Mutating a nanobody against an acyl carrier protein

The target was an acyl carrier protein, or possibly one domain of it, from an unclassified Candidatus Accumulibacter: MNELFALIAAALKLPPSAIEPGTSMKNTPAWDSLAHMELIIGIEDRYQVILDADEIADMSSVASIITQLAKRGLVDDAA

The starting binder was a nanobody (VHH): EVQLQESGGGLVQAGGSLRLSCAASGSSFTILIAGWYRQAPGKQREVVAVIESDGDANYVDSVKGRFTISRDNAKNTVYLQMNSLKPEDTAVYYCNVLARGDTLSYEWGKGTLVTVSS

Folding the sequences together gives this model.
């Protein structure tokens, strides 16, 4: 989980403290199309996966990214 | 689905120019988002430029003012015009698209090598 938040913060060029589950493309000006694609390729590289188009379409918020990765067993969405 | 072919790479002197092309082929589709990415030896891939369906383009800071991404919807082709090339731009350049046809497609090209000599 800390690795994912660090990855997201780096792609958005924001401090990790600015990243929370409600952080989304709609409420975060730094999350433009360039940052989004950097985040997507960062996830694929870090977790050694190939995301499909439907998963990518659902990755517009931190919460939805966690949900999609948890479906693949790559992150723990609960303690 | 959609297949991508990059071309236009090669060896060029510093200060020179190259134009990369990414031709998308397949049955009836529309490119929603397209981009150029690069990976230098020993480094992770980085985003270089992204263009949306309305032509809105964004660039990584290191290439702003030197590189221009564009698209020709009639040919389903995405271009990267690279001017004022530097040795630091040496990398394999990849095209990637998110396209809508009967279903969504997320496709990568095979890459084209750009080498910039000093």

The site was a largely helical surface of the target, where the nonpolar Leu34, Met37, Ile40, Ile41, Leu51, Ala53 and Ile56 lay among Ser33 and the acidic Asp32, Glu38, Glu44, Asp45 and Asp54. The nanobody met it with its CDR2 and CDR3 loops and the framework residues Tyr37, Arg45, Val47 and Trp108. Residues are numbered sequentially along each chain, without an antibody numbering scheme.

All structures and binding effects described here were computed, and however plausible they seem, none was measured. Each step introduced mutations into the baseline, the best binder up to that point.

Step 1 was Asn58Asp, in CDR2, where the asparagine hydrogen-bonded to the target's Ser33. The mutation was predicted to impair binding, and it was dropped. The variant could not be placed reliably on the target. A likely reason is that it brought a negative charge near the target's Asp32.

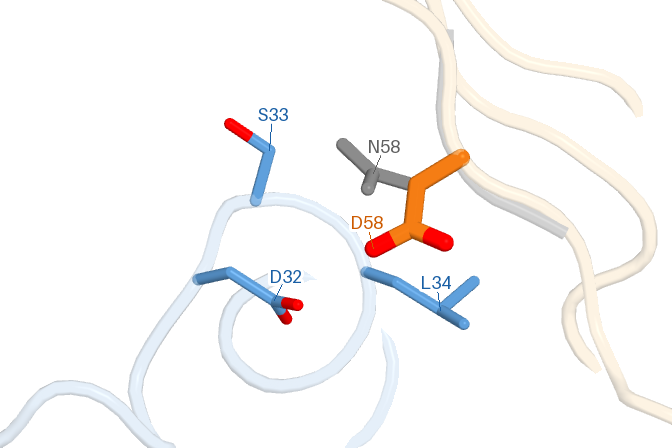
Asn58Asp near the target's Asp32, Ser33 and Leu34, with the old side chain gray, the new one orange and target residues blue. These views use one predicted model apiece and draw its polar contacts as dashes; the text counts only contacts that most of the models share.

Step 2 combined Val50Pro/Asn96Lys/Tyr106Gly. Val50, in CDR2, packed against the target's Ser33, Leu34 and Met37. In CDR3, Asn96 grazed the target's Met37, while Tyr106 hydrogen-bonded to its Glu44 and lay against Ala53 and Ile56. Predicted affinity fell sharply, and the baseline stood. No dependable binding mode emerged. Proline can distort a strand, lysine is costly to bury and glycine has no side chain to replace a ring, so any of the three could have been responsible.

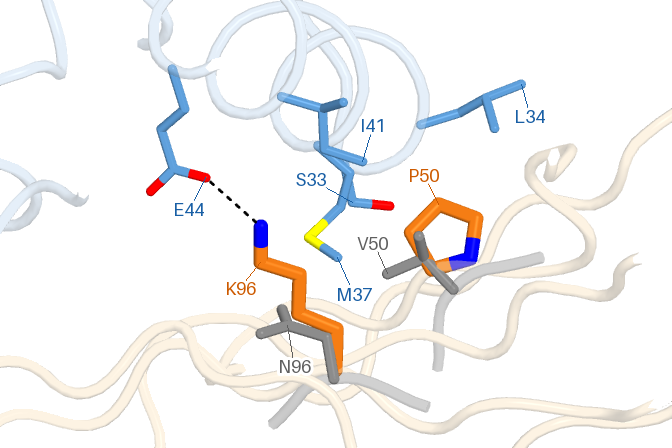
Val50Pro and Asn96Lys with the target's Ser33, Leu34, Met37, Ile41 and Glu44.

Step 3, Leu32Asp, changed a CDR1 residue that had no persistent contact with the target. The predicted effect was positive, and the variant became the baseline. The aspartate made no lasting contact either, but CDR3 settled differently: Leu98 left the target's Ala53 for Met37 and Ile56, and Tyr106 gained contact with the target's Leu51. The benefit may therefore have been indirect, through better seating of the neighboring loop.

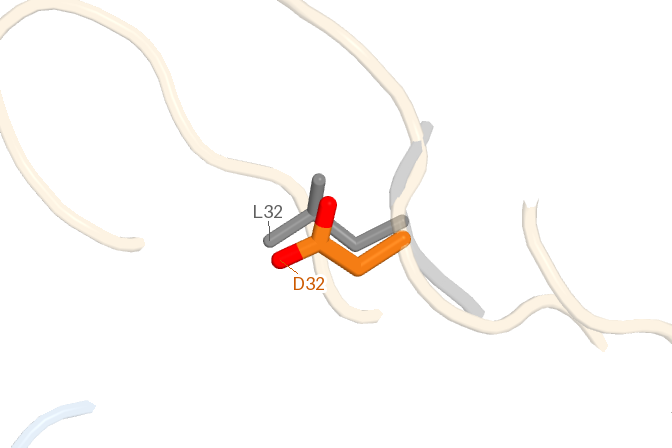
Leu32Asp, with no target residue close enough to be drawn.

In step 4, Thr30Ile altered another CDR1 residue without a steady partner on the target. It was predicted to improve binding and was carried forward. The isoleucine also stayed clear of the interface, although the binder's Asn58 now packed against the target's Leu34. These contacts do little to explain the gain.

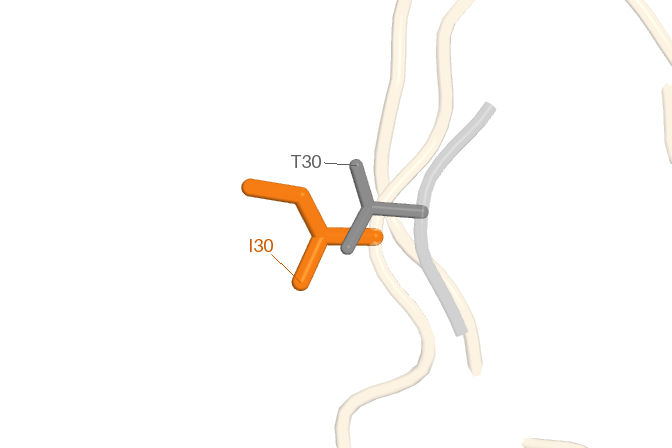
Thr30Ile, with no target residue within drawing range.

Step 5 introduced Ile33Phe/Val50Gln/Tyr106Arg. Ile33, in CDR1, rested on the target's Met37, and Val50 on its Ser33, Leu34 and Met37. Tyr106 by now touched the target's Ile40, Leu51, Ala53 and Ile56 as well as bonding to Glu44. The set was predicted to be strongly deleterious and was discarded.

The nanobody shifted on the target. Phe33 reached the target's Ala53 and Ile56, Gln50 lost its Ser33, and Arg106 formed a salt bridge with its Glu44 and touched Ile41 but left the tyrosine's nonpolar partners. In the framework, Tyr37 lost the target's Met37, and Arg45 lost both its packing on Ile41 and its salt bridge to Glu44. The new contacts apparently did not repay these losses, though no single mutation can be blamed.

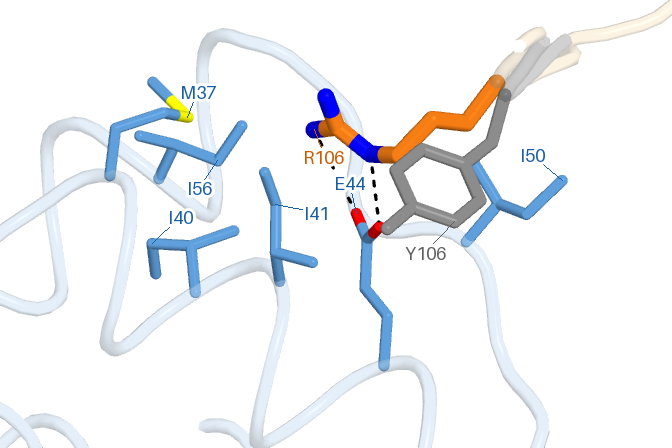
Tyr106Arg, with the old binder laid onto the new pose, among the target's Met37, Ile40, Ile41, Glu44, Ile50 and Ile56.

Step 6 made Tyr106Leu alone, replacing the ring that lay on the target's nonpolar patch and bonded to its Glu44. The predicted effect was strongly negative, so the tyrosine stayed. The model found no trustworthy arrangement for the complex. Leucine is shorter and has no hydrogen-bonding group, which suggests that hydrophobicity alone was insufficient here.

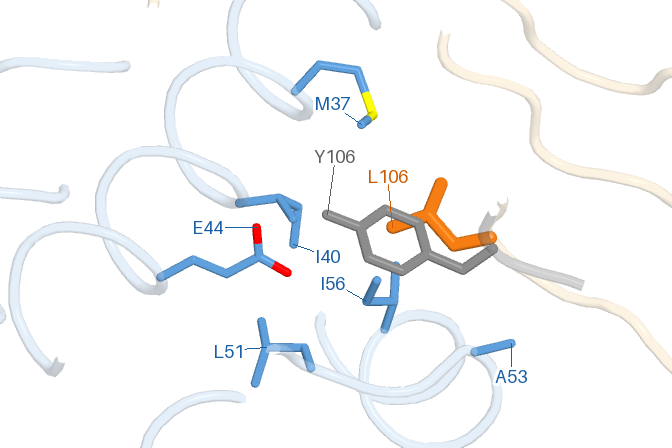
Tyr106Leu, laid onto the earlier design's pose, with the target's Met37, Ile40, Glu44, Leu51, Ala53 and Ile56.

Step 7 exchanged isomers with Ile33Leu/Leu98Ile. Both old residues packed against the target's Met37, and Leu98 also met its Ile56. Predicted affinity rose, and both mutations entered the baseline. Leu33 touched the target's Ser33 as well as Met37, whereas Ile98 only brushed its former partners and Tyr106 lost the target's Ile40. Moving the side-chain branch points may have improved the fit around the methionine, but the two contributions could not be separated.

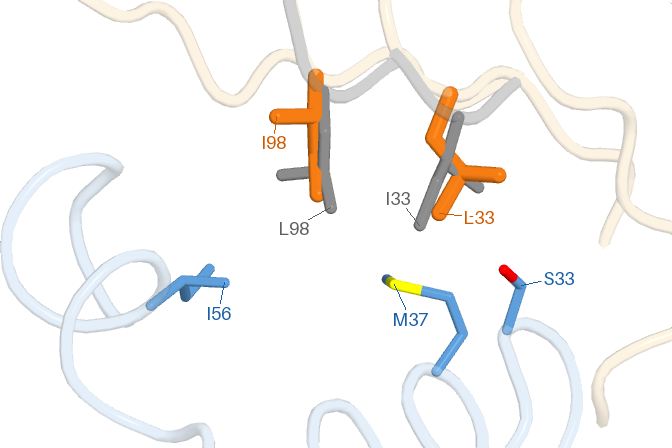
Ile33Leu and Leu98Ile beside the target's Ser33, Met37 and Ile56.

Step 8 was Ile30Thr/Leu104Ser. Ile30 had no steady target contact, and Leu104, in CDR3, packed against the target's Ala53. The pair was predicted to impair binding and was not kept. Thr30 remained away from the target, and Ser104 only skimmed its Ala53 and Asp54. Lost nonpolar packing may have mattered, but undoing the gain of step 4 could also account for the result.

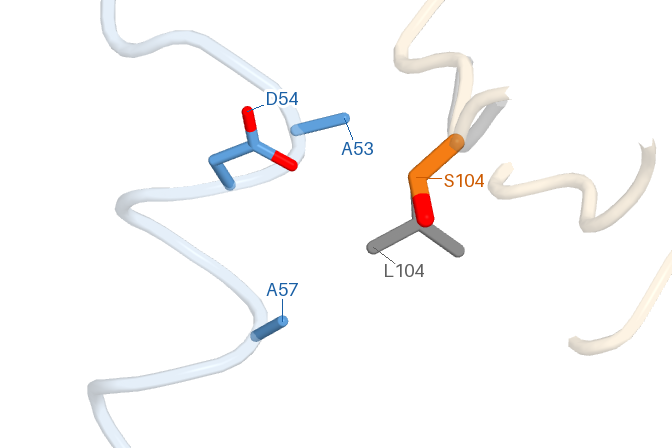
Leu104Ser near the target's Ala53, Asp54 and Ala57.

Step 9 paired Leu33Thr/Tyr106Phe. Leu33 lay against the target's Ser33 and Met37, and Tyr106 linked its Glu44 with Leu51, Ala53 and Ile56. A large fall in affinity was predicted, leaving the baseline unchanged. The position of the nanobody became uncertain. Phenylalanine lacks the hydroxyl needed to bond to the glutamate, while threonine offers the methionine less nonpolar surface, and either loss could have contributed.

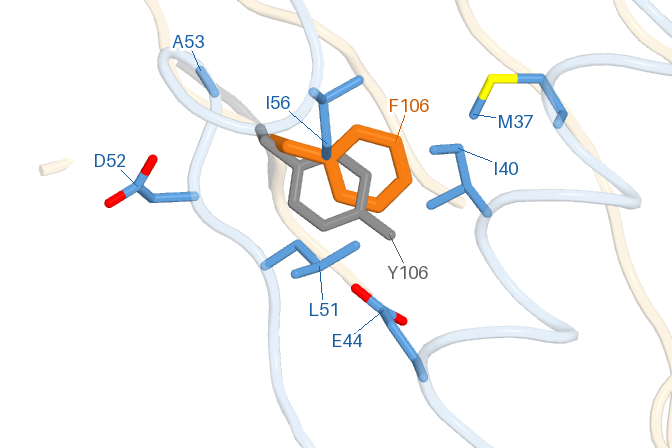
Tyr106Phe with the target's Met37, Ile40, Glu44, Leu51, Asp52, Ala53 and Ile56.

Step 10, Tyr59Phe/Ser105Gly, involved two peripheral residues. Tyr59, in CDR2, made glancing contact with the target's Leu34, as did Ser105, in CDR3, with its Ala53. The mutations were predicted to impair binding severely and were rejected. Both light contacts persisted, and Tyr106 even regained the target's Ile40, so the contacts did not explain the outcome. One possibility is that glycine loosened the backbone next to Tyr106.

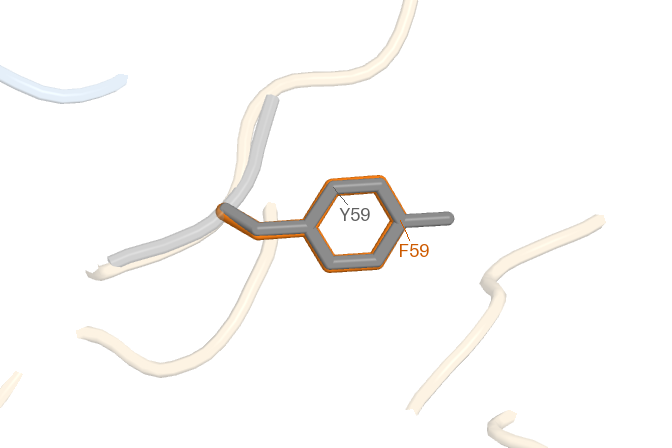
Tyr59Phe, with no target residue near enough to appear.

Step 11 brought in Ser28Ile/Asp56Thr/Asn58Arg. Neither Ser28, in CDR1, nor Asp56, in CDR2, touched the target consistently, and Asn58 packed against its Leu34. The combination was predicted to be beneficial and became the baseline.

Arg58 formed a salt bridge with the target's Asp32, hydrogen-bonded to its Ser33 and packed against Asp32 and Leu34. The binder's Val60 also reached that leucine, while Ile28 and Thr56 made no lasting contacts. A long, positive side chain suits this acidic edge and offers the most direct explanation. However, removing the binder's Asp56 could also have eased repulsion from an acidic target, and none of the three mutations was tested alone.

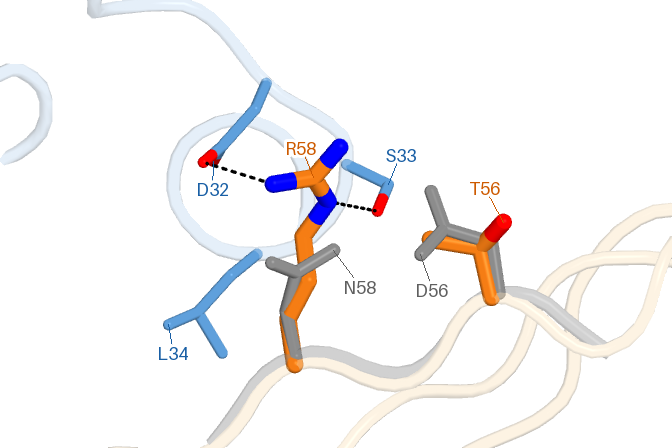
Asn58Arg and Asp56Thr with the target's Asp32, Ser33 and Leu34.

Step 12 was Tyr106Ile, at a residue that still bonded to the target's Glu44 and covered its Leu51, Ala53 and Ile56. Predicted affinity dropped steeply, and the mutation was set aside. Isoleucine touched the target's Asp52, Ala53 and Ile56 but lost Glu44 and Leu51. Like leucine, it was probably too short to span the patch, and it could not supply the hydrogen bond.

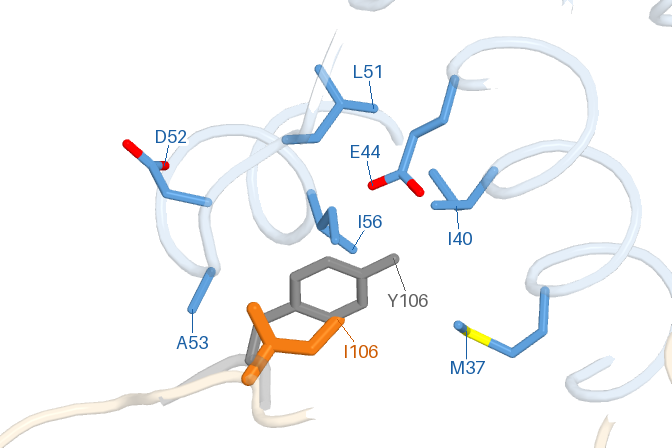
Tyr106Ile among the target's Met37, Ile40, Glu44, Leu51, Asp52, Ala53 and Ile56.

Step 13 changed two charges with Arg58Glu/Leu104Arg. Arg58 engaged the target's Asp32, Ser33 and Leu34, and Leu104 rested on its Ala53. The predicted effect was negative, and neither mutation was retained. Arg104 gained a salt bridge to the target's Asp54 and packed against Ala53 and Ala57. Glu58 kept the target's Leu34 but placed a like charge beside its Asp32, and Val60 lost its contact. Together with step 1, this suggests that an acid at position 58 was unfavorable, leaving the value of Arg104 unresolved.

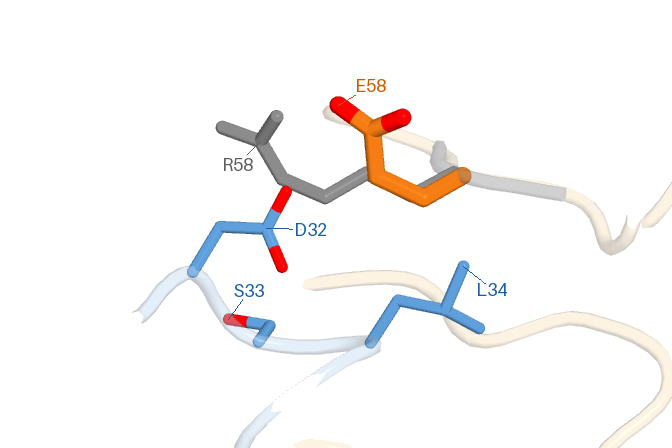
Arg58Glu beside the target's Asp32, Ser33 and Leu34.

In step 14, Tyr106Trp enlarged the aromatic residue that joined the target's Glu44 to Leu51, Ala53 and Ile56. This was predicted to be highly deleterious, and tyrosine remained in the baseline. Tryptophan kept a hydrogen bond to the target's Glu44 and packed against Met37, Ile40, Ala53 and Ile56, but lost Leu51. Elsewhere, Trp108 gained a bond to the target's Glu44, Leu104 touched its Asp54, and Arg45 lost its packing on Ile41. A ring and a hydrogen bond were thus not enough, and the tyrosine's particular size and geometry probably mattered too.

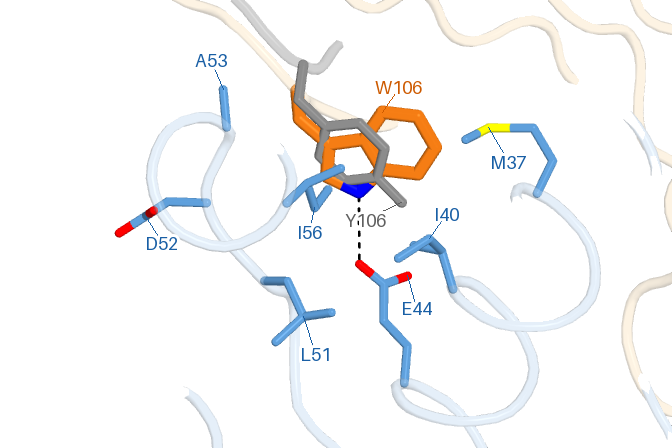
Tyr106Trp with the target's Met37, Ile40, Glu44, Leu51, Asp52, Ala53 and Ile56.

Step 15 joined Arg58Asn/Tyr106Ile, replacing the partner of the target's Asp32 and Ser33 along with the ring beside its Glu44. Binding was predicted to be greatly impaired, so the baseline held. No reliable complex was obtained. Tyr106Ile alone had still allowed one, which suggests that Arg58 had helped to hold that variant in place.

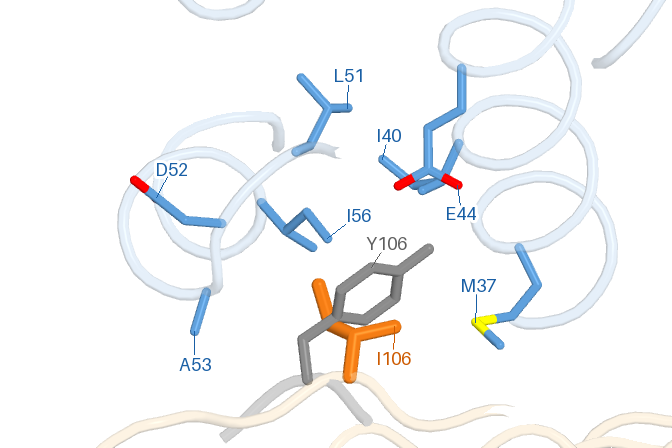
Tyr106Ile shown against the target's Met37, Ile40, Glu44, Leu51, Asp52, Ala53 and Ile56.

Step 16, Ser105Thr, added a methyl group to a residue that only brushed the target's Ala53. It was predicted to be essentially neutral and was not adopted. Threonine made the same faint contact, so the extra methyl presumably found little to pack against.

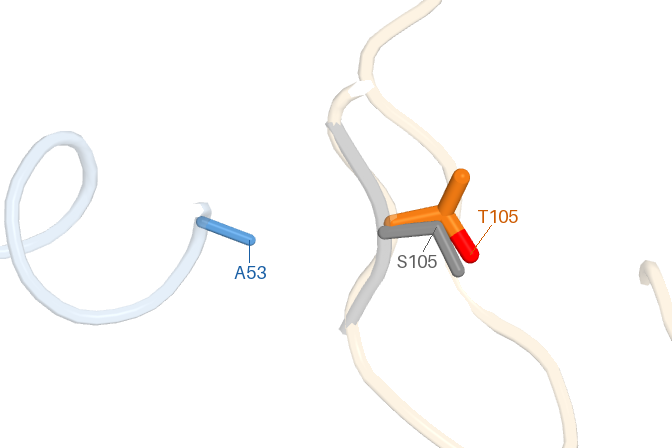
Ser105Thr next to the target's Ala53.

The best design was the baseline established in step 11, carrying Ser28Ile/Thr30Ile/Leu32Asp/Ile33Leu/Asp56Thr/Asn58Arg/Leu98Ile. It was predicted to bind far better than the starting nanobody, and its interface was modelled with confidence.

Its sequence was: EVQLQESGGGLVQAGGSLRLSCAASGSIFIIDLAGWYRQAPGKQREVVAVIESDGTARYVDSVKGRFTISRDNAKNTVYLQMNSLKPEDTAVYYCNVIARGDTLSYEWGKGTLVTVSS

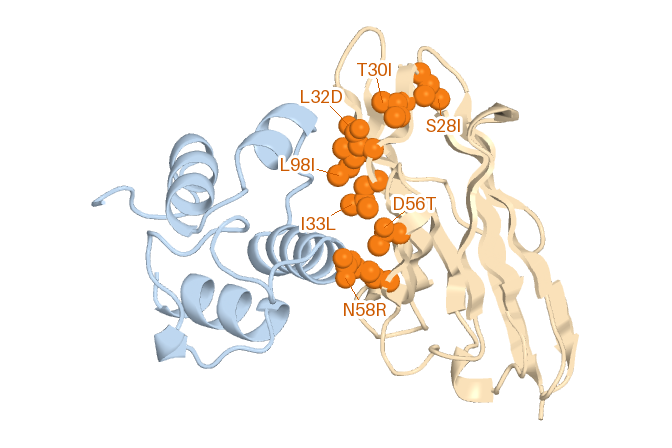
The final complex, with the target pale blue, the binder pale orange and side chains that differ from the start shown as orange spheres.

Against this target, the predictions favored tyrosine at binder position 106, bonding to the target's Glu44 while covering Leu51, Ala53 and Ile56. At position 58 they favored arginine, facing the target's Asp32 and Ser33. Between these anchors, the preferred design used the largely nonpolar Leu33, Tyr37, Val47, Val50, Val60 and Trp108 to cover the target's Leu34, Met37 and Ile41. The binder's Arg45 paired with the target's Glu44 and Asp45, its Glu52 bonded to the target's Ser33, and its Leu104 rested on the target's Ala53, although none of these roles was tested in isolation. In CDR1, Ile30 and Asp32 were favored without steady contacts of their own.

The predictions argued against replacing Tyr106, placing an acid at position 58, or accepting a new salt bridge at the expense of established contacts. With less certainty, because they appeared only in combinations, they also discouraged proline or glutamine at position 50 and glycine at position 105.